Biochemist: How can a small helical binder grip a surface that mixes charged side chains, glycine-rich loops and nonpolar patches, when every polar group it buries must give up water? The target is precorrin-6A/cobalt-precorrin-6A reductase from Rhodobacterales.

The target sequence: MTLLLLAGTGEAKDIARGLADAGVTAIASLAGATRAPKPLALETRIGGFGGADGFRSYLAEAGITAVLDATHPFAHQITDRTAQICAESNLPYIQFLRPTWTPEAGDNWTQIDREEDAAAHFIAGQTVFLGTGRQTLDRFANVADCRIICRQIDPPTGPFPFAGGEFLVGRPPFPVADEVALFKRLGVDWLVVKNAGGERSRTKLVAARDLNIPVLMIRRPPMPDGPKVETVDDALAWAAAL

The starting minibinder: GEPMLNRVDMLWKFVEVFDENLNLLRGDGWEEETEDYAAEKLNKFFELVFKYYPDAKEISESQFYDLFNEAWAQ

This is the structural model for those sequences.
Amino acid sequence: MTLLLLAGTGEAKDIARGLADAGVTAIASLAGATRAPKPLALETRIGGFGGADGFRSYLAEAGITAVLDATHPFAHQITDRTAQICAESNLPYIQFLRPTWTPEAGDNWTQIDREEDAAAHFIAGQTVFLGTGRQTLDRFANVADCRIICRQIDPPTGPFPFAGGEFLVGRPPFPVADEVALFKRLGVDWLVVKNAGGERSRTKLVAARDLNIPVLMIRRPPMPDGPKVETVDDALAWAAAL
Amino acid sequence: GEPMLNRVDMLWKFVEVFDENLNLLRGDGWEEETEDYAAEKLNKFFELVFKYYPDAKEISESQFYDLFNEAWAQ
Repeated sequence: MTLLLLAGTGEAKDIARGLADAGVTAIASLAGATRAPKPLALETRIGGFGGADGFRSYLAEAGITAVLDATHPFAHQITDRTAQICAESNLPYIQFLRPTWTPEAGDNWTQIDREEDAAAHFIAGQTVFLGTGRQTLDRFANVADCRIICRQIDPPTGPFPFAGGEFLVGRPPFPVADEVALFKRLGVDWLVVKNAGGERSRTKLVAARDLNIPVLMIRRPPMPDGPKVETVDDALAWAAAL
Repeated sequence: GEPMLNRVDMLWKFVEVFDENLNLLRGDGWEEETEDYAAEKLNKFFELVFKYYPDAKEISESQFYDLFNEAWAQ
């Protein structure tokens, strides 16, 4: 038996450790590193699989008998592809999905389904802070007469794709105090985020709460049918039952 | 005191922090390009670790973030 762990979330470390401690033969698939140490004595593979056909070939060539999918909750194309191919190949498949963020006292969240739905919430002249990523940035082009700030970790490679927007290069760590100071300095009226879950990304939500900044929370994409776990312990229990 | 990270800790913290920053880099899109991009940055990060801390078994969390951010500046 060889388990494939798709290690795309921070919790994957604890899953990989638990698999190794239990003596499960597993391969961790990481955002690849040719010079990095092997994680927790697991065999490691690097990079993408080369689309659906490449993934099918890899599963056969590596003798994979089960897949634990711990990819990011918004990596829906990889998740849909993986679940479909595992179903076709009669391979056991489970998705690790960390819990969604849910509002707490003092939060002012509105859920939306798509980035394009955000514009209806804004008033001309407002400053909108985007924590939603570069690849969907164009979906905010329907926003009129607002200052759009897109934080990204990389220097921009080209101009902002529409009028009224600007990039802000920001790199971790993002502690709450720094996020509060940033939102005050920019005069942020709205925070737009994807419901990625996890504790480290929550700091901007705490800062918004502290400043009474309303949040547009983009709902997770639909997940494929099939079993899901929300905790490391339950992921390991599933692996142990194989 | 700050957490100390051995090299395995650095790898998994890179994954965690990269996961945290995916919303800053990605929407719903071409996730394989993201994996190749992450691999490039991870390689740059460990090149910097070996350059600045070649003999250290551990680095601090602050040192990790300095090198993480330098890898992105390249």

Structural biologist: It has to match shape and chemistry together. All structures and effects here are computed, not measured, and rest on how a structure prediction model rates the interface.

Biochemist: What does E47W do, in the binder's second helix?

Structural biologist: It is predicted to destabilize the complex. An acid becomes a bulky aromatic, but neither version docks reliably, so contacts offer no explanation. The start remains the working design.

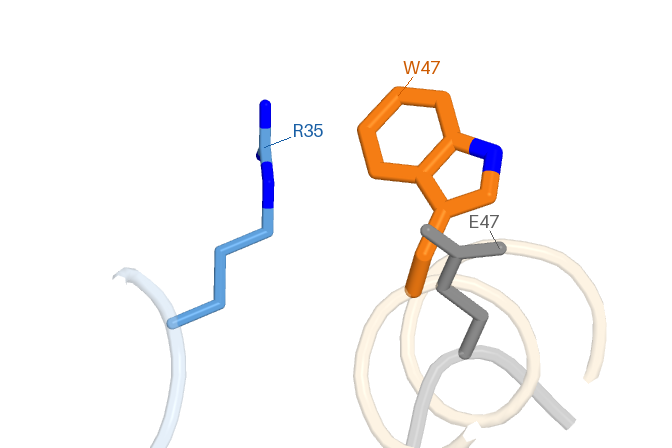
E47W is shown near target Arg35, with the old side chain gray, the new one orange and the target blue. The close-ups each come from a single predicted structure, whose polar contacts are dashed; only those that persist from model to model count as bonds in the text.

Biochemist: And W12K, in the first helix?

Structural biologist: That swap is also predicted to destabilize the complex, and is dropped. Losing a large nonpolar surface may matter, though the binder's placement is uncertain.

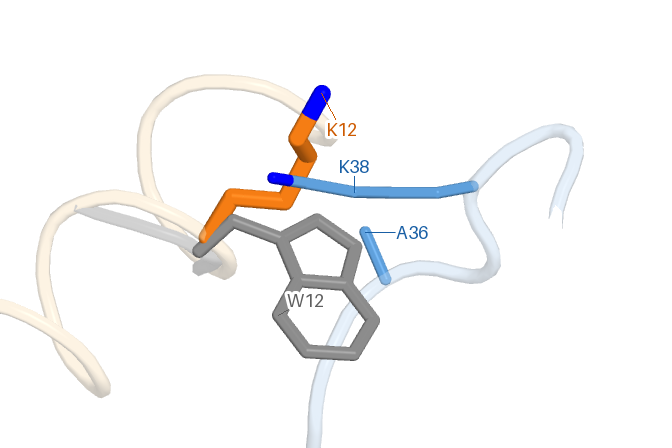
W12K appears with target Ala36 and Lys38, the old binder overlaid on the new pose.

Biochemist: What about L24K, further along that helix?

Structural biologist: Again the prediction is destabilization, so Leu24 stays. Charge replaces a hydrophobic side chain, with no trustworthy pose to interpret.

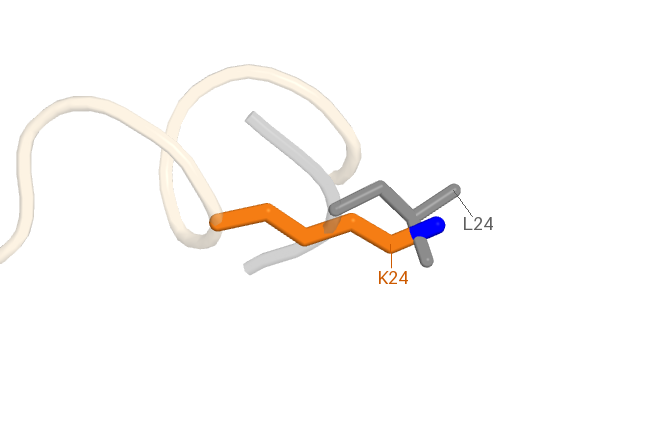
L24K is shown with the old binder overlaid on the new pose and no target residue close enough to draw.

Biochemist: How does G29K+W72I fare?

Structural biologist: It is predicted to stabilize the complex greatly, and becomes the working design. The binder now takes a well-defined position. Its loop residue Lys29 forms a backbone hydrogen bond with target Gln135, while Ile72, in the third helix, rests against target Ile153 and Asp154. Replacing glycine may restrain the loop, and isoleucine may fit where tryptophan is too large, but the two contributions cannot be separated.

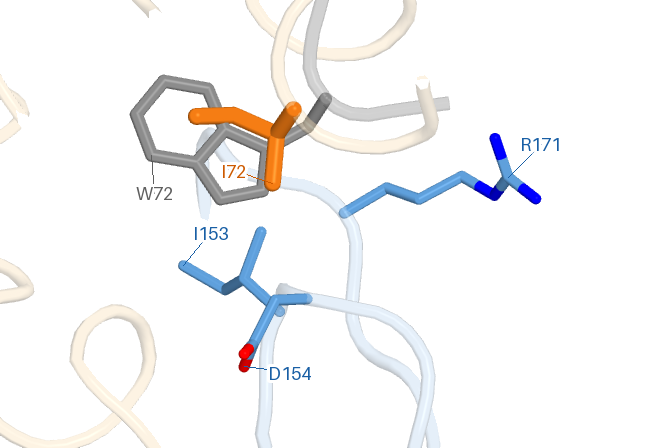
W72I is shown with target Ile153, Asp154 and Arg171.

Biochemist: On that background, what does F50D do in the second helix?

Structural biologist: Predicted stability is essentially unchanged, so Phe50 stays. The ring only grazes target Arg35, whereas aspartate forms a salt bridge with it. Binder Arg7 and Trp12 gain contacts, and Glu20 loses one. The bridge may merely repay the cost of stripping water from both charges.

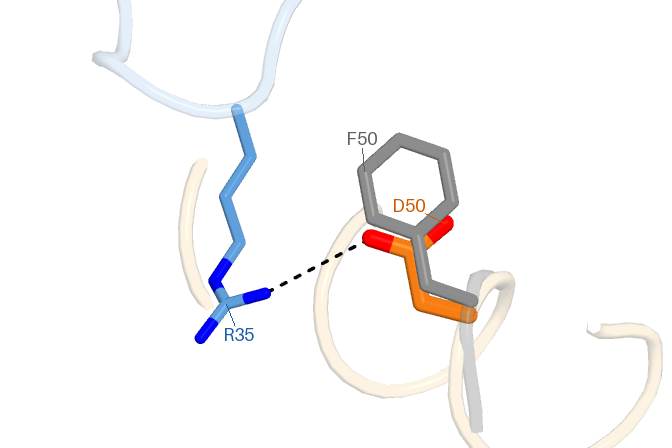
F50D is shown beside target Arg35.

Biochemist: And N23D, in the first helix?

Structural biologist: This variant is predicted to stabilize the complex and is carried forward. Asparagine only brushes target Lys194 and the loop from Gly131 to Arg134. Aspartate settles against target Thr132 and Lys194, making a salt bridge with the lysine. Since the side chains are nearly the same size, complementary charge is the likely benefit, although nearby contacts also shift.

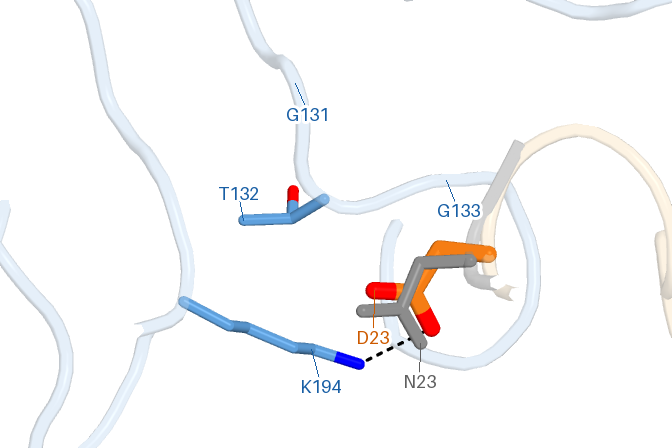
N23D is shown with target Gly131, Thr132, Gly133 and Lys194.

Biochemist: What happens next door with L22Y?

Structural biologist: It is predicted to stabilize the complex further, and joins the working design. Both residues lie against target His72, and an aromatic ring may suit the flat histidine better. A close approach of like charges, binder Lys13 and target Arg200, also disappears, so the cause is unsettled.

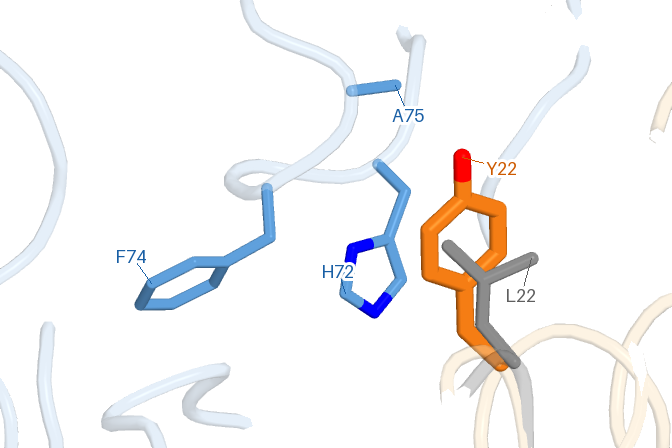
L22Y is shown with target His72, Phe74 and Ala75.

Biochemist: What about Y65F, in the third helix?

Structural biologist: The modelled complex is about as stable as before, and Tyr65 is retained. Either ring sits against target Pro172 and Pro173. Prolines pack well with aromatic faces, and the hydroxyl appears to add little.

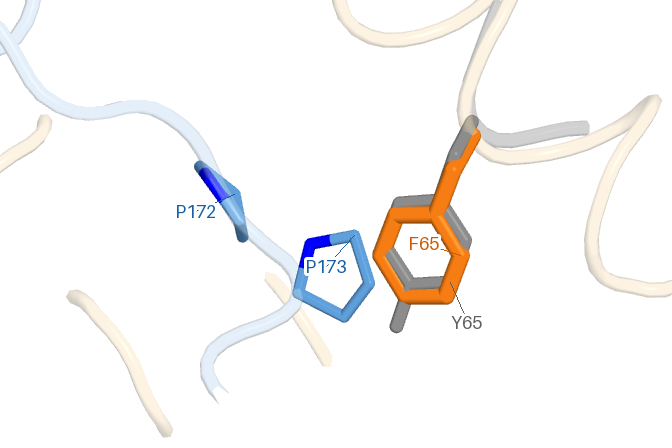
Y65F is shown beside target Pro172 and Pro173.

Biochemist: And the combination R26E+Y65F?

Structural biologist: That pair is predicted to destabilize the complex and is set aside. Phe65 keeps the proline contacts and is neutral alone, which points to R26E, at the end of the first helix. Arg26 leans on target Gln135. Glu26 instead forms a salt bridge with target Arg134 and a backbone hydrogen bond with target Asp154, but approaches that aspartate's negative charge. Binder Gly27 also loses its backbone bond to Gln135. Those costs may outweigh the new bonds.

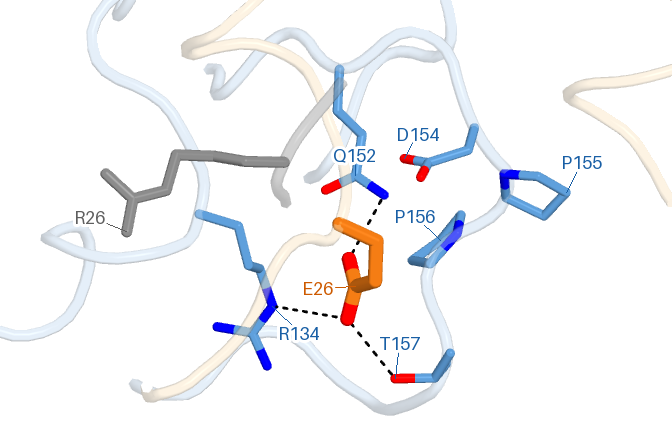
R26E appears with target residues including Arg134, Gln152 and Asp154, the old binder overlaid on the new pose.

Biochemist: How does the second helix respond to E35R+D36G?

Structural biologist: The swaps are predicted to destabilize the complex, so both acids stay. Glu35 contacts target Ile78, while Arg35 instead bonds to the backbone of target Ser29. Asp36 hydrogen-bonds to the backbone of target Gly48, which Gly36 scarcely reaches. Glycine may also loosen the helix, but either swap could be responsible.

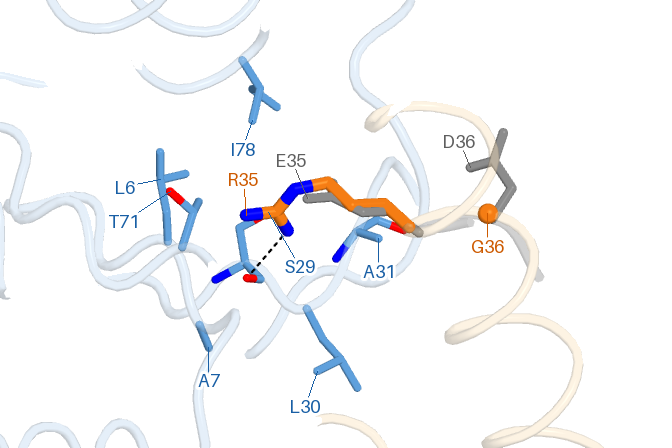
E35R+D36G is shown with target residues including Ser29, Leu30, Ala31 and Ile78.

Biochemist: What about D9E, early in the first helix?

Structural biologist: It makes no appreciable difference to predicted stability and is not kept. Aspartate just skims target Lys13, and the longer glutamate finds no lasting partner, suggesting a peripheral position.

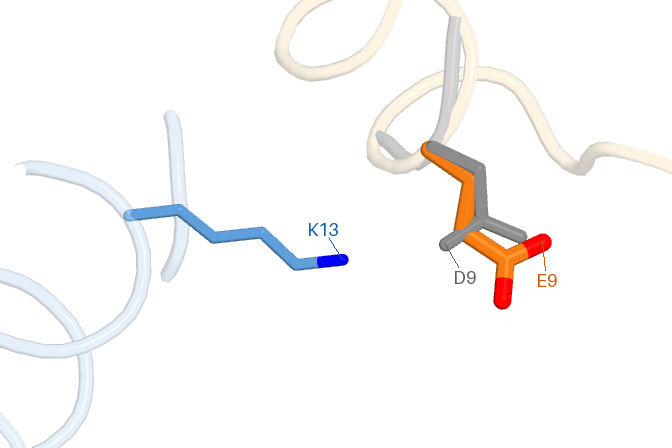
D9E is shown near target Lys13.

Biochemist: What does F50D do now that the binder has Tyr22 and Asp23?

Structural biologist: The prediction is again neutral, and Phe50 remains. Here the ring rests on target Arg35, while aspartate has no consistent contact. Binder Arg7 gains a hydrogen bond to that arginine's backbone, which may compensate.

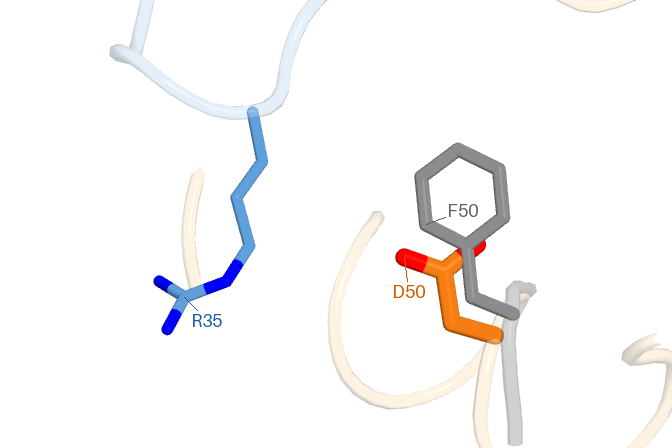
F50D is shown with target Arg35.

Biochemist: And E31K+E35L, in the second helix?

Structural biologist: This variant is predicted to destabilize the complex and is discarded. Glu31 hydrogen-bonds to the backbone of target His76, Gln77 and Ile78, at the start of a helix, where free amide groups typically welcome a carboxylate. Lysine's side chain cannot accept those bonds and makes only glancing contact. That is a plausible cause, but position 35 changes too, trading target Ile78 for Gly47 and Gly48.

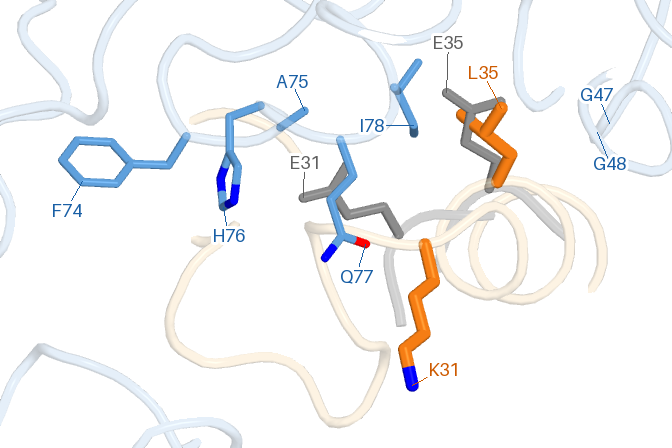
E31K+E35L is shown with target Gly47, Gly48 and Phe74 through Ile78.

Biochemist: What does L25E do, late in the first helix?

Structural biologist: It is predicted to destabilize the complex severely, so Leu25 stays. Leucine nestles against target Ile153. Glutamate instead meets target His76 and Thr136 and forms a salt bridge with Arg139, while binder Leu24 loses target Gln152, Ile153 and Phe174. The charge appears to rearrange the interface at the expense of a hydrophobic cluster.

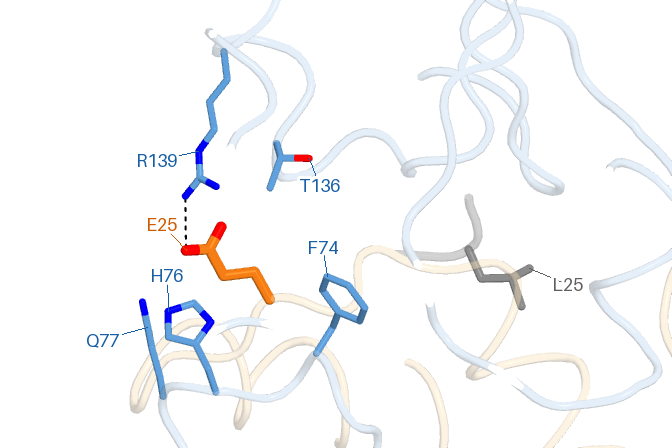
L25E appears with target residues including His76, Thr136 and Arg139, the old binder overlaid on the new pose.

Biochemist: And E31D?

Structural biologist: A large destabilization is predicted, and Glu31 is retained. Aspartate keeps the charge but is one methylene shorter. It loses the backbone hydrogen bonds to target His76, Gln77 and Ile78, and hardly contacts the latter two. Reach seems to matter here, beyond charge alone.

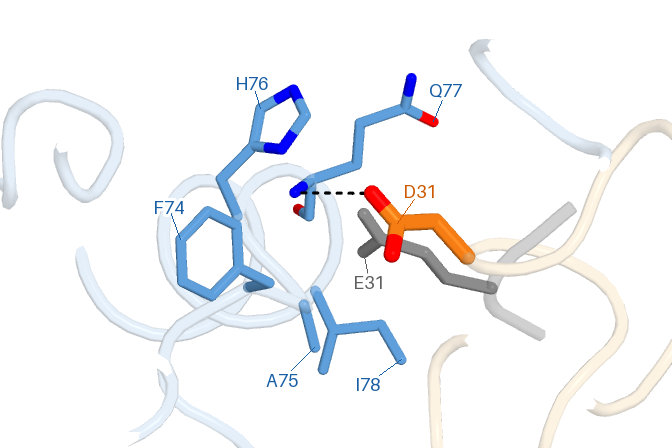
E31D is shown with target Phe74 through Ile78.

Biochemist: Which design ranks highest overall?

Structural biologist: The one carrying L22Y+N23D+G29K+W72I, which has a confidently modelled interface and is predicted to form a far more stable complex than the start.

Its sequence: GEPMLNRVDMLWKFVEVFDENYDLLRGDKWEEETEDYAAEKLNKFFELVFKYYPDAKEISESQFYDLFNEAIAQ

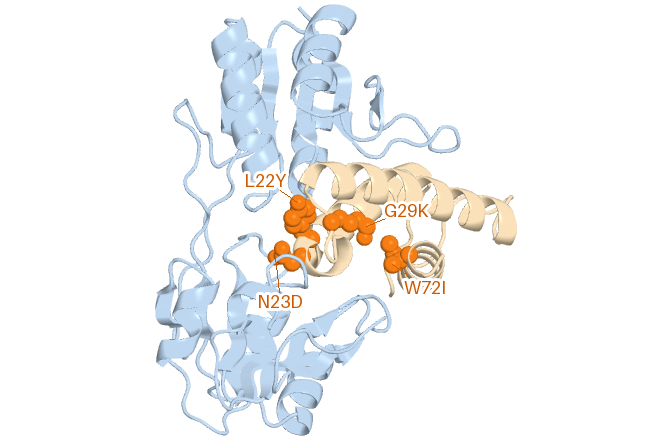
The final complex is shown with the target pale blue, the binder pale orange and side chains that differ from the start as orange spheres.

Biochemist: So what does this target want from a binder?

Structural biologist: The predictions favor precisely placed acids: binder Asp23 beside target Lys194, and binder Glu31 reaching the target backbone from His76 to Ile78. Binder Glu32 and Asp36 bond to the target loop from Gly48 to Gly51, though neither is varied alone.

They also favor nonpolar packing, with binder Leu24, Leu25 and Ile72 around target Ile153, and binder Trp12 against target Leu30 and Pro39. Tyrosine at binder position 22 suits target His72, and either tyrosine or phenylalanine at 65 suits target Pro172 and Pro173.

They disfavor lysine at binder position 12 or 24, glutamate at 25 and probably 26, and a shorter acid at 31, while 9 and 50 tolerate the swaps tried. A new salt bridge alone does not ensure a predicted gain, especially when packing or backbone hydrogen bonds are lost with it.